Designing a nanobody against the ArsD metallochaperone

The target is ArsD, an arsenite efflux transporter metallochaperone from Clostridia: MKKLDVYEPAMCCSTGVCGPSVDPKLVQFAQDVRWLEAQGATVNRYNLAQSLQAFADSSLIRAALEKEGNKALPAFVMNDAILLKGRYPSRDELAQWFGIGM

The starting binder is a 122-residue nanobody (VHH): DVQLVESGGGSVQAGGSLRLSCAASGRTDGMLVTAWFRQAPGKEREFVVAIDLSDGITSYADSVKGRFTISVDNAKDTVYLQMNSLKPEDTAVYYCAALVLRRRGSPRAAYWGLGTQVTVSS

Predicted starting complex, target first:
């Protein structure tokens, strides 16, 4: 089973709903993560504020941040490679990464 | 290398306030995030609050929102945690942590202080 590690910028929540604020891209991505998990996928989400040790432990993400700053985030990692930086993927892109027919 | 030293811990009655300080020294260039974590006896270390120093975005654990405030004094390389309306469940050792990114990779990117005790009695 494939695993996706997601490294996200500092934010107050991962659901896209932070107090009165709603971020539609984060709401959609949270739904897409649930869709992936329903199919047996593992998705680990780390944000820069709450999960600083996860960032510190990834030489791949540290190198991306050193080179591009926060523009490297969000970063999507599978099999020790960054598949996408700087934006959230569509569900079609996620399906392709996991080999899921759509 | 970065050294982080916490101060300001102590004992206080429920409803009271404390202000913690985290002073950073050494090679502080490249500090990106400063955070507070806490660990109560018999429990795992838990996230309290962090600030991304590059843009000022903060993140608070739900259990402390509205009661705790993080702030930064860039001139002194010091981060503060103002803790108001303290409850007995806030009793813990509070740790300061930092994520530091430098060109040509430091072998260590995360740094932790030794902690300061906060005790809230009812």
């Amino acid at each position: 089973m494939k695993k996706l590690d997601v490294y996200e910028p500092a934010m107050c929540c991962s659901t896209g709903v932070c107090g009165p604020s709603v971020d539609p891209k984060l709401v959609q991505f949270a739904q897409d993560v649930r869709w992936l998990e329903a199919q047996g996928a593992t998705v680990n989400r780390y944000n820069l504020a709450q999960s600083l040790q996860a960032f510190a432990d990834s030489s791949l993400i540290r190198a991306a941040l050193e080179k591009e700053g926060n523009k490297a985030l969000p970063a999507f990692v599978m099999n020790d490679a960054i598949l996408l930086k700087g934006r959230y993927p569509s569900r079609d892109e996620l399906a392709q990464w996991f080999g899921i027919g759509m | 290398d970065v050294q982080l030293v916490e101060s300001g811990g102590g004992s206080v009655q429920a409803g009271g306030s404390l202000r913690l300080s985290c002073a950073a020294s050494g090679r502080t260039d490249g500090m990106l995030v400063t955070a507070w974590f806490r660990q109560a006896p018999g429990k795992e270390r838990e996230f309290v609050v962090a600030i991304d120093l590059s843009d000022g975005i903060t993140s608070y654990a739900d259990s402390v929102k509205g009661r705790f405030t993080i702030s930064v004094d860039n001139a002194k390389d010091t981060v503060y945690l103002q803790m108001n309306s303290l409850k007995p469940e806030d009793t813990a050792v509070y740790y300061c942590a930092a994520l530091v990114l430098r060109r040509r990779g430091s072998p260590r990117a995360a740094y932790w202080g030794l902690g300061t005790q906060v005790t809230v009695s009812s």

Residues are numbered sequentially along each chain, without an antibody numbering scheme. The site spans target loop residues A10, M11 and L48 to Q50, and helical residues including Q53, A56, R62, L65 and N70. At the start, the binder's CDR1 rests on target L48, its CDR2 hydrogen-bonds to target M11, Q50 and N70, and its CDR3 lies against target A56, R62 and L65. Binder framework residues F47 and W112 also touch the site.

All structures and binding changes here are computed by a model, not measured. Each candidate carries substitutions in the binder and is compared with the best design so far, from which it is made.

1. Does S59G improve predicted complementarity with the target? Prediction: No, binding worsens greatly. In CDR2, S59 hydrogen-bonds to target Q50 and the backbone of target M11. With glycine, the model finds no reliable binding pose. Removing the side chain probably both takes away a foothold and loosens the binder's backbone.

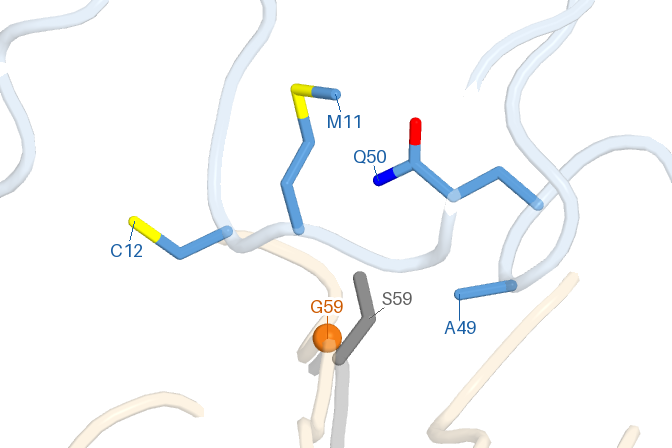
S59G near target M11, C12, A49 and Q50, with the old side chain gray, the new one orange and target residues blue. Dashes in these pictures mark polar contacts in a single prediction; the discussion ignores those that don't recur across predictions.

2. What impact does A97I+G105M have on predicted binding strength? Prediction: It decreases sharply. Both positions are in CDR3, where A97 only grazes target L52 and G105 makes no lasting contact. The candidate cannot be placed on the target with confidence. Added bulk may crowd the interface or reshape the loop, but neither substitution can be singled out.

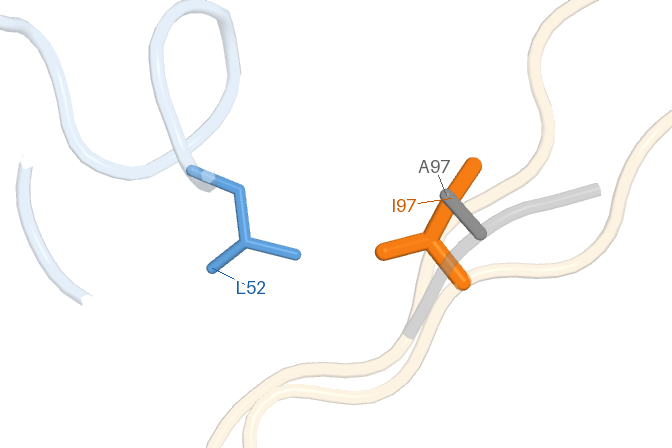
A97I beside target L52.

3. Is the L101Q variant predicted to be a stronger binder? Prediction: No, it is much weaker. CDR3 residue L101 sits against target R62 and L65, and glutamine leaves the pose uncertain. Target L65 and the hydrocarbon stem of R62 offer a greasy surface, which likely suits leucine better than a polar amide.

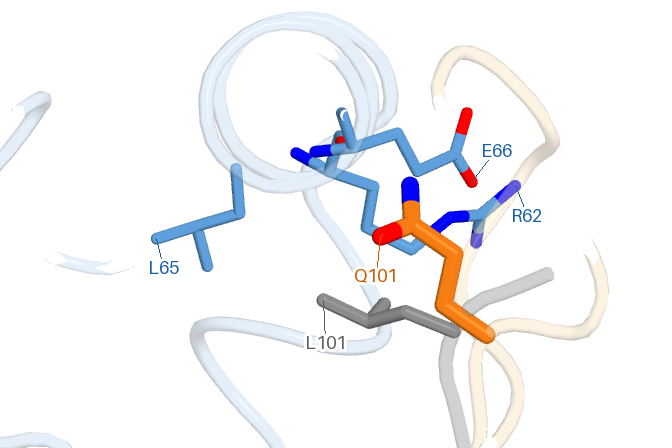
L101Q laid onto the earlier design's pose, with target R62, L65 and E66.

4. Would A35W+A50F be a gain or a loss for predicted binding? Prediction: A large loss. A35 in CDR1 brushes target L52, and A50 in CDR2 rests on target A49. With both replaced, no dependable pose emerges. The aromatic rings may need more room than the alanines leave, though either one could be responsible.

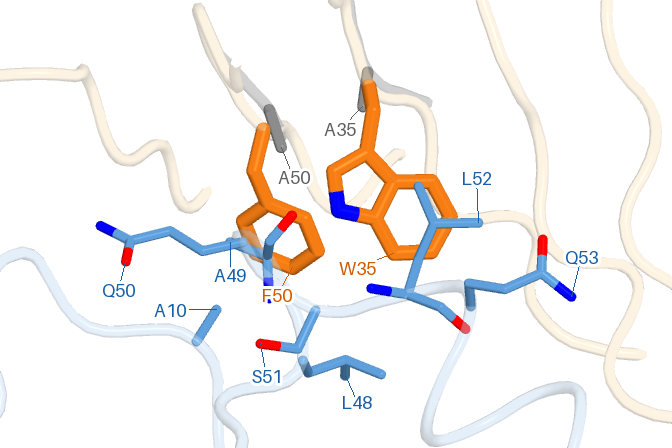
A35W+A50F laid onto the earlier design's pose, near target A10 and L48 through Q53.

5. Does the R102K variant lose predicted affinity? Prediction: No, affinity is about the same. Arginine and lysine at this CDR3 position both just skim target E66, and the positive charge is retained. Elsewhere, binder V33 gains contact with target L52, while binder S59 loses its hydrogen bond to target Q50. The starting design remains the best so far.

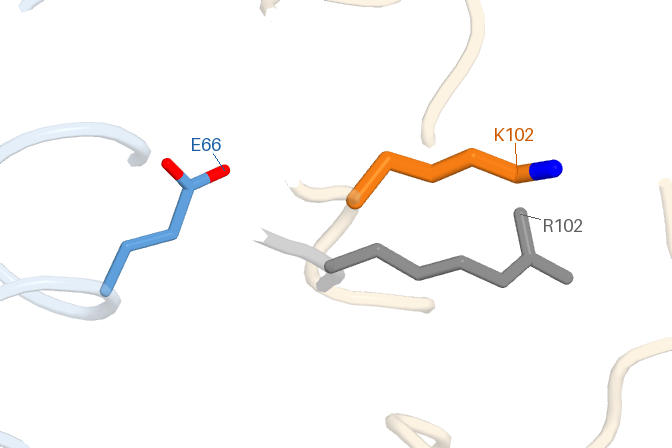
R102K beside target E66.

6. What is the expected binding outcome of V33E? Prediction: Probably much diminished binding. V33 in CDR1 leans on target L48, whereas the glutamate variant has no convincing pose. Burying a charge against leucine means shedding water with no partner to compensate, a plausible cause.

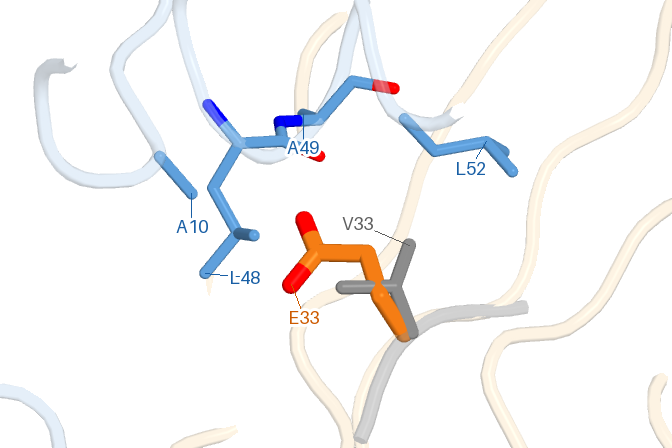
V33E laid onto the earlier design's pose, with target A10, L48, A49 and L52.

7. Does L101P improve the modelled fit to the target? Prediction: No, binding worsens greatly. Leucine's contacts with target R62 and L65 give way to an unresolved pose. Proline is nonpolar, but it is short and constrains the backbone. Together with the glutamine result, this suggests that shape matters here as well as polarity.

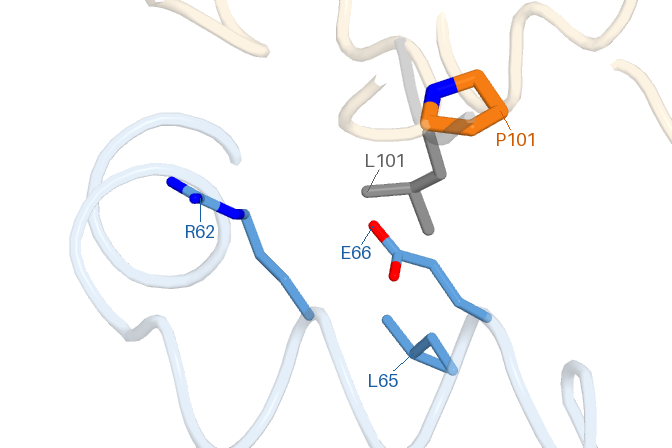
L101P laid onto the earlier design's pose, with target R62, L65 and E66.

8. How does A110L affect predicted binding strength? Prediction: It increases. In CDR3, A110 only just reaches target L52, Q53 and A56, while leucine packs against L52 and Q53. Binder V33 also meets target L52, and binder D55 gains a hydrogen bond to target N70. Better nonpolar packing seems to outweigh the loss of hydrogen bonds from binder S59 to target Q50 and from binder W112 to target Q53. A110L is carried forward.

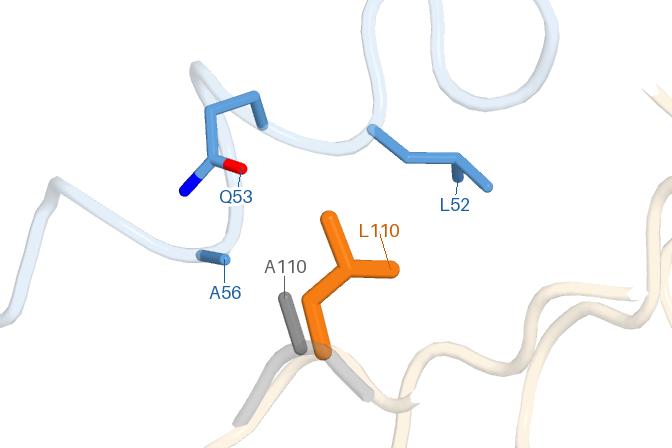
A110L with target L52, Q53 and A56.

9. Is the L32V variant a stronger binder in the model? Prediction: No, it is weaker. L32 in CDR1 touches target L48, but valine holds no steady contact, presumably because it is too short. Binder S59 recovers its hydrogen bond to target Q50, which does not make up the difference.

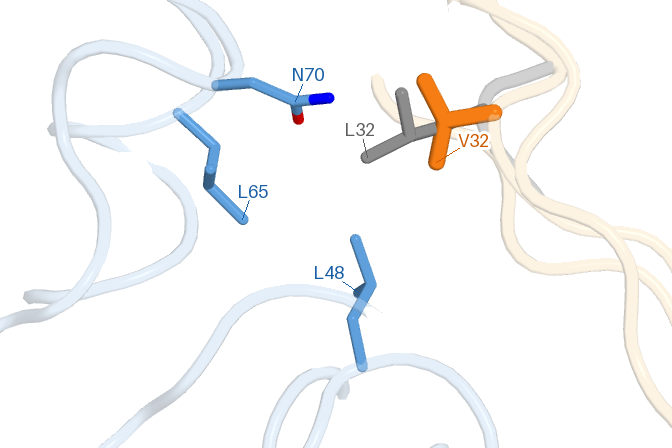
L32V with target L48, L65 and N70.

10. Would L32Y be a predicted gain or loss for binding? Prediction: A gain. Tyrosine keeps leucine's contact with target L48, extends to target L65, and hydrogen-bonds to both the side chain and the backbone of target N70. A ring tipped with a hydroxyl appears well suited to a spot where nonpolar surface borders polar groups. L32Y joins A110L in the best design so far.

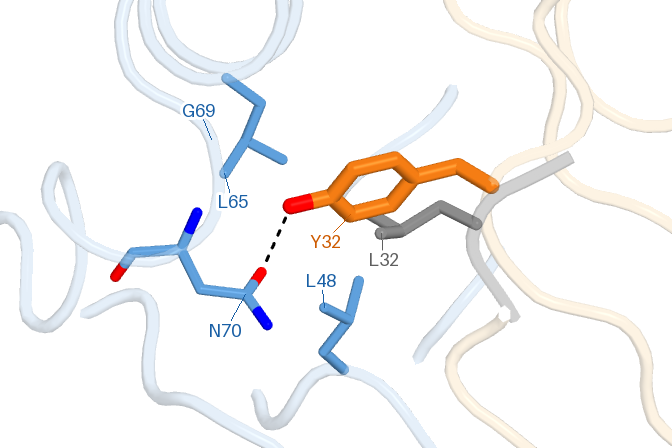
L32Y with target L48, L65, G69 and N70.

11. Does the L99I variant lose affinity in the model? Prediction: Yes, a great deal is lost. Both residues at this CDR3 position contact target L52 and A56, so the direct contacts do not explain it. Binder F37 gains target L52, but binder V33 loses it, and binder Y32 loses its hydrogen bond to the target N70 backbone. Isoleucine branches closer to the backbone and may nudge these neighbours out of place.

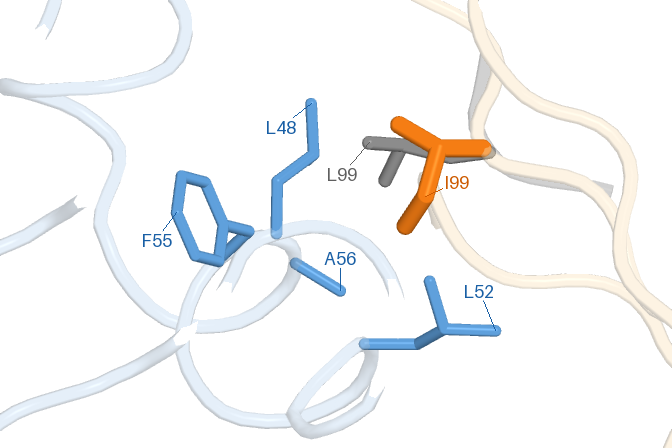
L99I with target L48, L52, F55 and A56.

12. What binding outcome is expected from L99F+R103H? Prediction: Probably improved binding. Where L99 meets target L52 and A56, phenylalanine also reaches target L48, F55, R62 and L65, and binder Y32 now packs against target N70. At CDR3 position 103, histidine grazes target E66 just as arginine does. The ring filling a broad nonpolar patch is the likelier explanation, but no candidate separates the two substitutions. Both are kept.

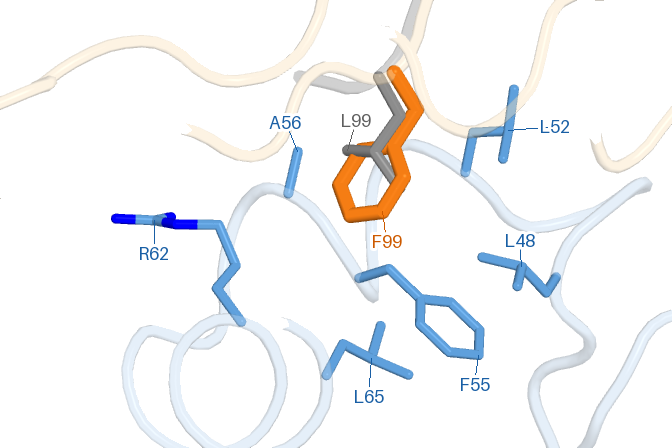
L99F with target L48, L52, F55, A56, R62 and L65.

13. Does S59Y improve computed complementarity at the interface? Prediction: No, binding is essentially unchanged. Serine's hydrogen bond to the target M11 backbone is exchanged for tyrosine packing on target A10 and M11. Binder F37 gains contact with target Q50, and binder D55 loses its hydrogen bond to target N70. Packing can apparently stand in for the serine bond, whereas glycine offers neither. The best design so far keeps S59.

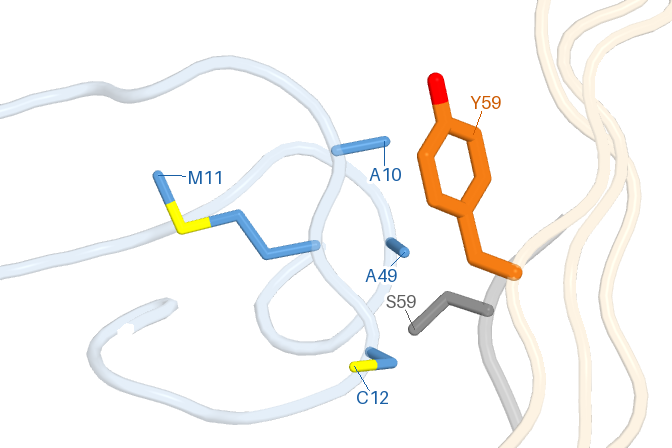
S59Y with target A10, M11, C12 and A49.

14. What impact does L110A have on modelled binding strength? Prediction: It decreases sharply. Returning to alanine gives up the packing on target L52 and Q53, and the pose shifts. Binder V33 leaves target L52, and the hydrogen bonds from binder S54 to target N70 and from binder S59 to the target M11 backbone disappear. L110 seems to help seat the whole binder.

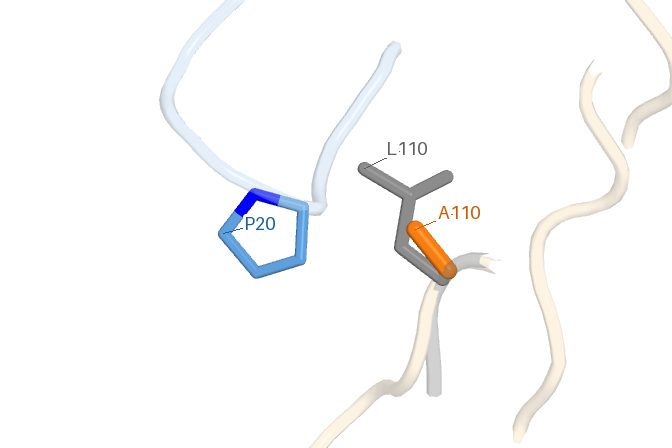
L110A, with the old binder laid onto the new pose and target P20 drawn.

15. Is the A109P variant expected to bind more strongly? Prediction: No, it is a weaker binder. Alanine and proline at this CDR3 position both rest on target A56 and R62, although binder Y32 stops packing against target N70. The local contacts offer little explanation; proline may restrict the loop's shape.

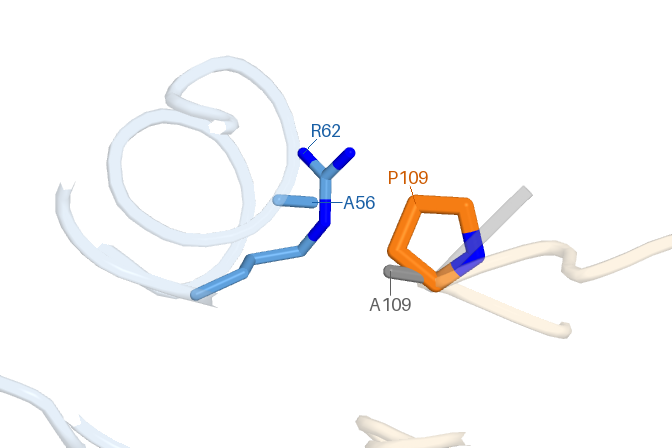
A109P with target A56 and R62.

16. Would Y32N be a gain or a loss for modelled binding? Prediction: A loss. Tyrosine packs on target L48 and N70 and hydrogen-bonds to the latter, while asparagine keeps no stable contact. Binder F99 also loses touch with target R62. Asparagine can form hydrogen bonds but, like valine, it probably lacks the reach.

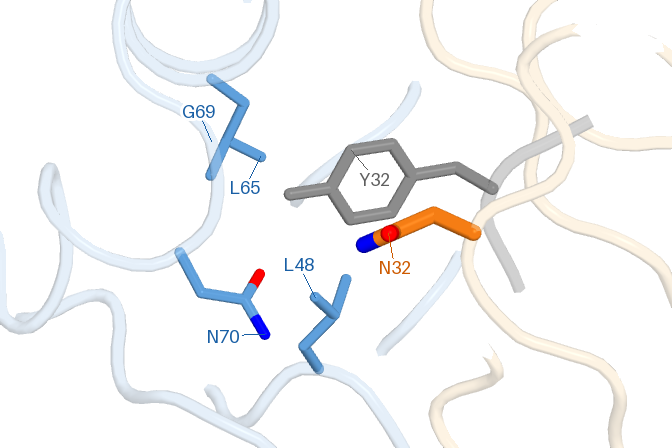
Y32N with target L48, L65, G69 and N70.

17. Does R102K cost predicted affinity in the current best design? Prediction: No, affinity is roughly preserved. Either side chain makes only glancing contact with target E66, and no other contacts change. This position appears peripheral and accepts either positive residue. R102 stays.

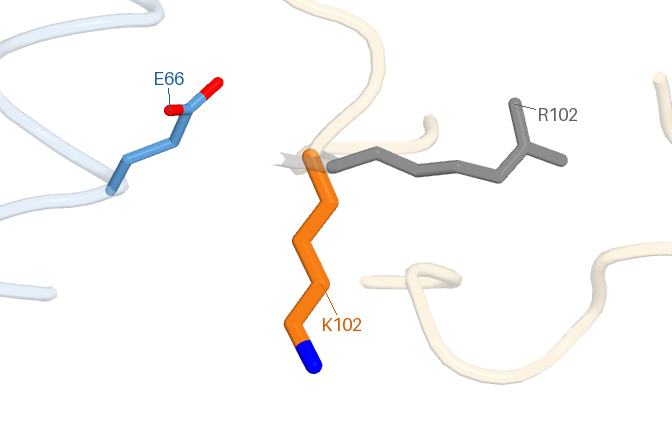
R102K beside target E66.

18. What is the expected binding outcome of L101R? Prediction: Probably much diminished binding. L101 now lies against target R62, L65 and E66, but arginine keeps only E66 and the pose moves. Binder Y32 trades target L48 and its hydrogen bonds to N70 for contacts with L65 and E66, and binder F37 meets target L52. A positive charge may suit target E66, yet it seems a poor match for neighbouring R62 and L65.

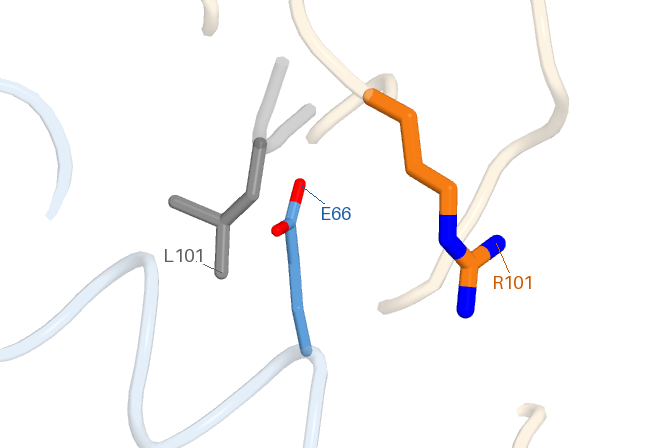
L101R, with the old binder laid onto the new pose and target E66 drawn.

19. Does L101M improve predicted complementarity with the target? Prediction: No, binding worsens. Methionine retains target R62 and E66 but misses L65. Binder Y32 loses target L48, while binder I57 picks up target A10. Methionine is nonpolar and close to leucine in size, so leucine's branched shape probably accounts for the better fit.

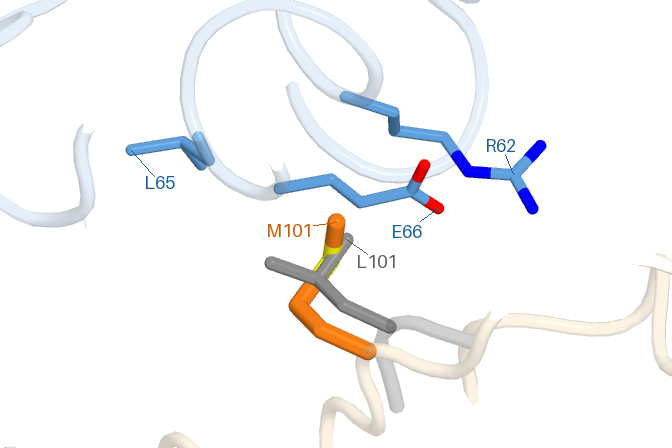
L101M with target R62, L65 and E66.

The best design overall is candidate 12, which carries L32Y+L99F+R103H+A110L. It has a confidently modelled interface and is predicted to bind far better than the starting design.

Its sequence is: DVQLVESGGGSVQAGGSLRLSCAASGRTDGMYVTAWFRQAPGKEREFVVAIDLSDGITSYADSVKGRFTISVDNAKDTVYLQMNSLKPEDTAVYYCAAFVLRHRGSPRALYWGLGTQVTVSS

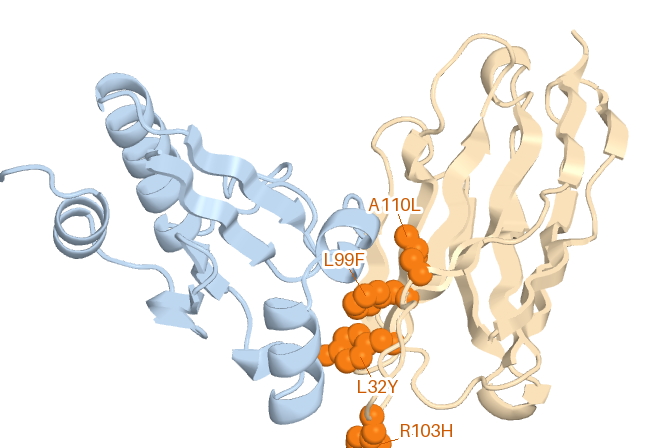
The whole final complex, with the target pale blue, the binder pale orange and the side chains that differ from the start as orange spheres.

For this target, the predictions favor close nonpolar packing across its L48, L52, F55, A56 and L65, bordered by hydrogen bonds to its N70 and the backbone of M11. On the binder, they favor tyrosine at 32 to span target L48 and N70, and leucine at 110 against target L52 and Q53. Phenylalanine at 99 covers the middle of the patch, though it is tested only alongside R103H. Leucine at 101 outperforms every replacement tried, and valine at 33 supplies a small nonpolar contact. Binder D52, S54 and D55 add hydrogen bonds to target N70. There is some freedom at binder position 59, which takes serine or tyrosine, and at 102, which takes arginine or lysine.

The predictions argue against short side chains at binder positions 32 and 110, glycine at 59, glutamate at 33, polar or charged residues at 101, and proline at 101 or 109. Extra bulk fares badly in the pairs A35W+A50F and A97I+G105M. Even the conservative L99I and L101M lower predicted binding, so a side chain here appears to need a matching shape as well as nonpolar character.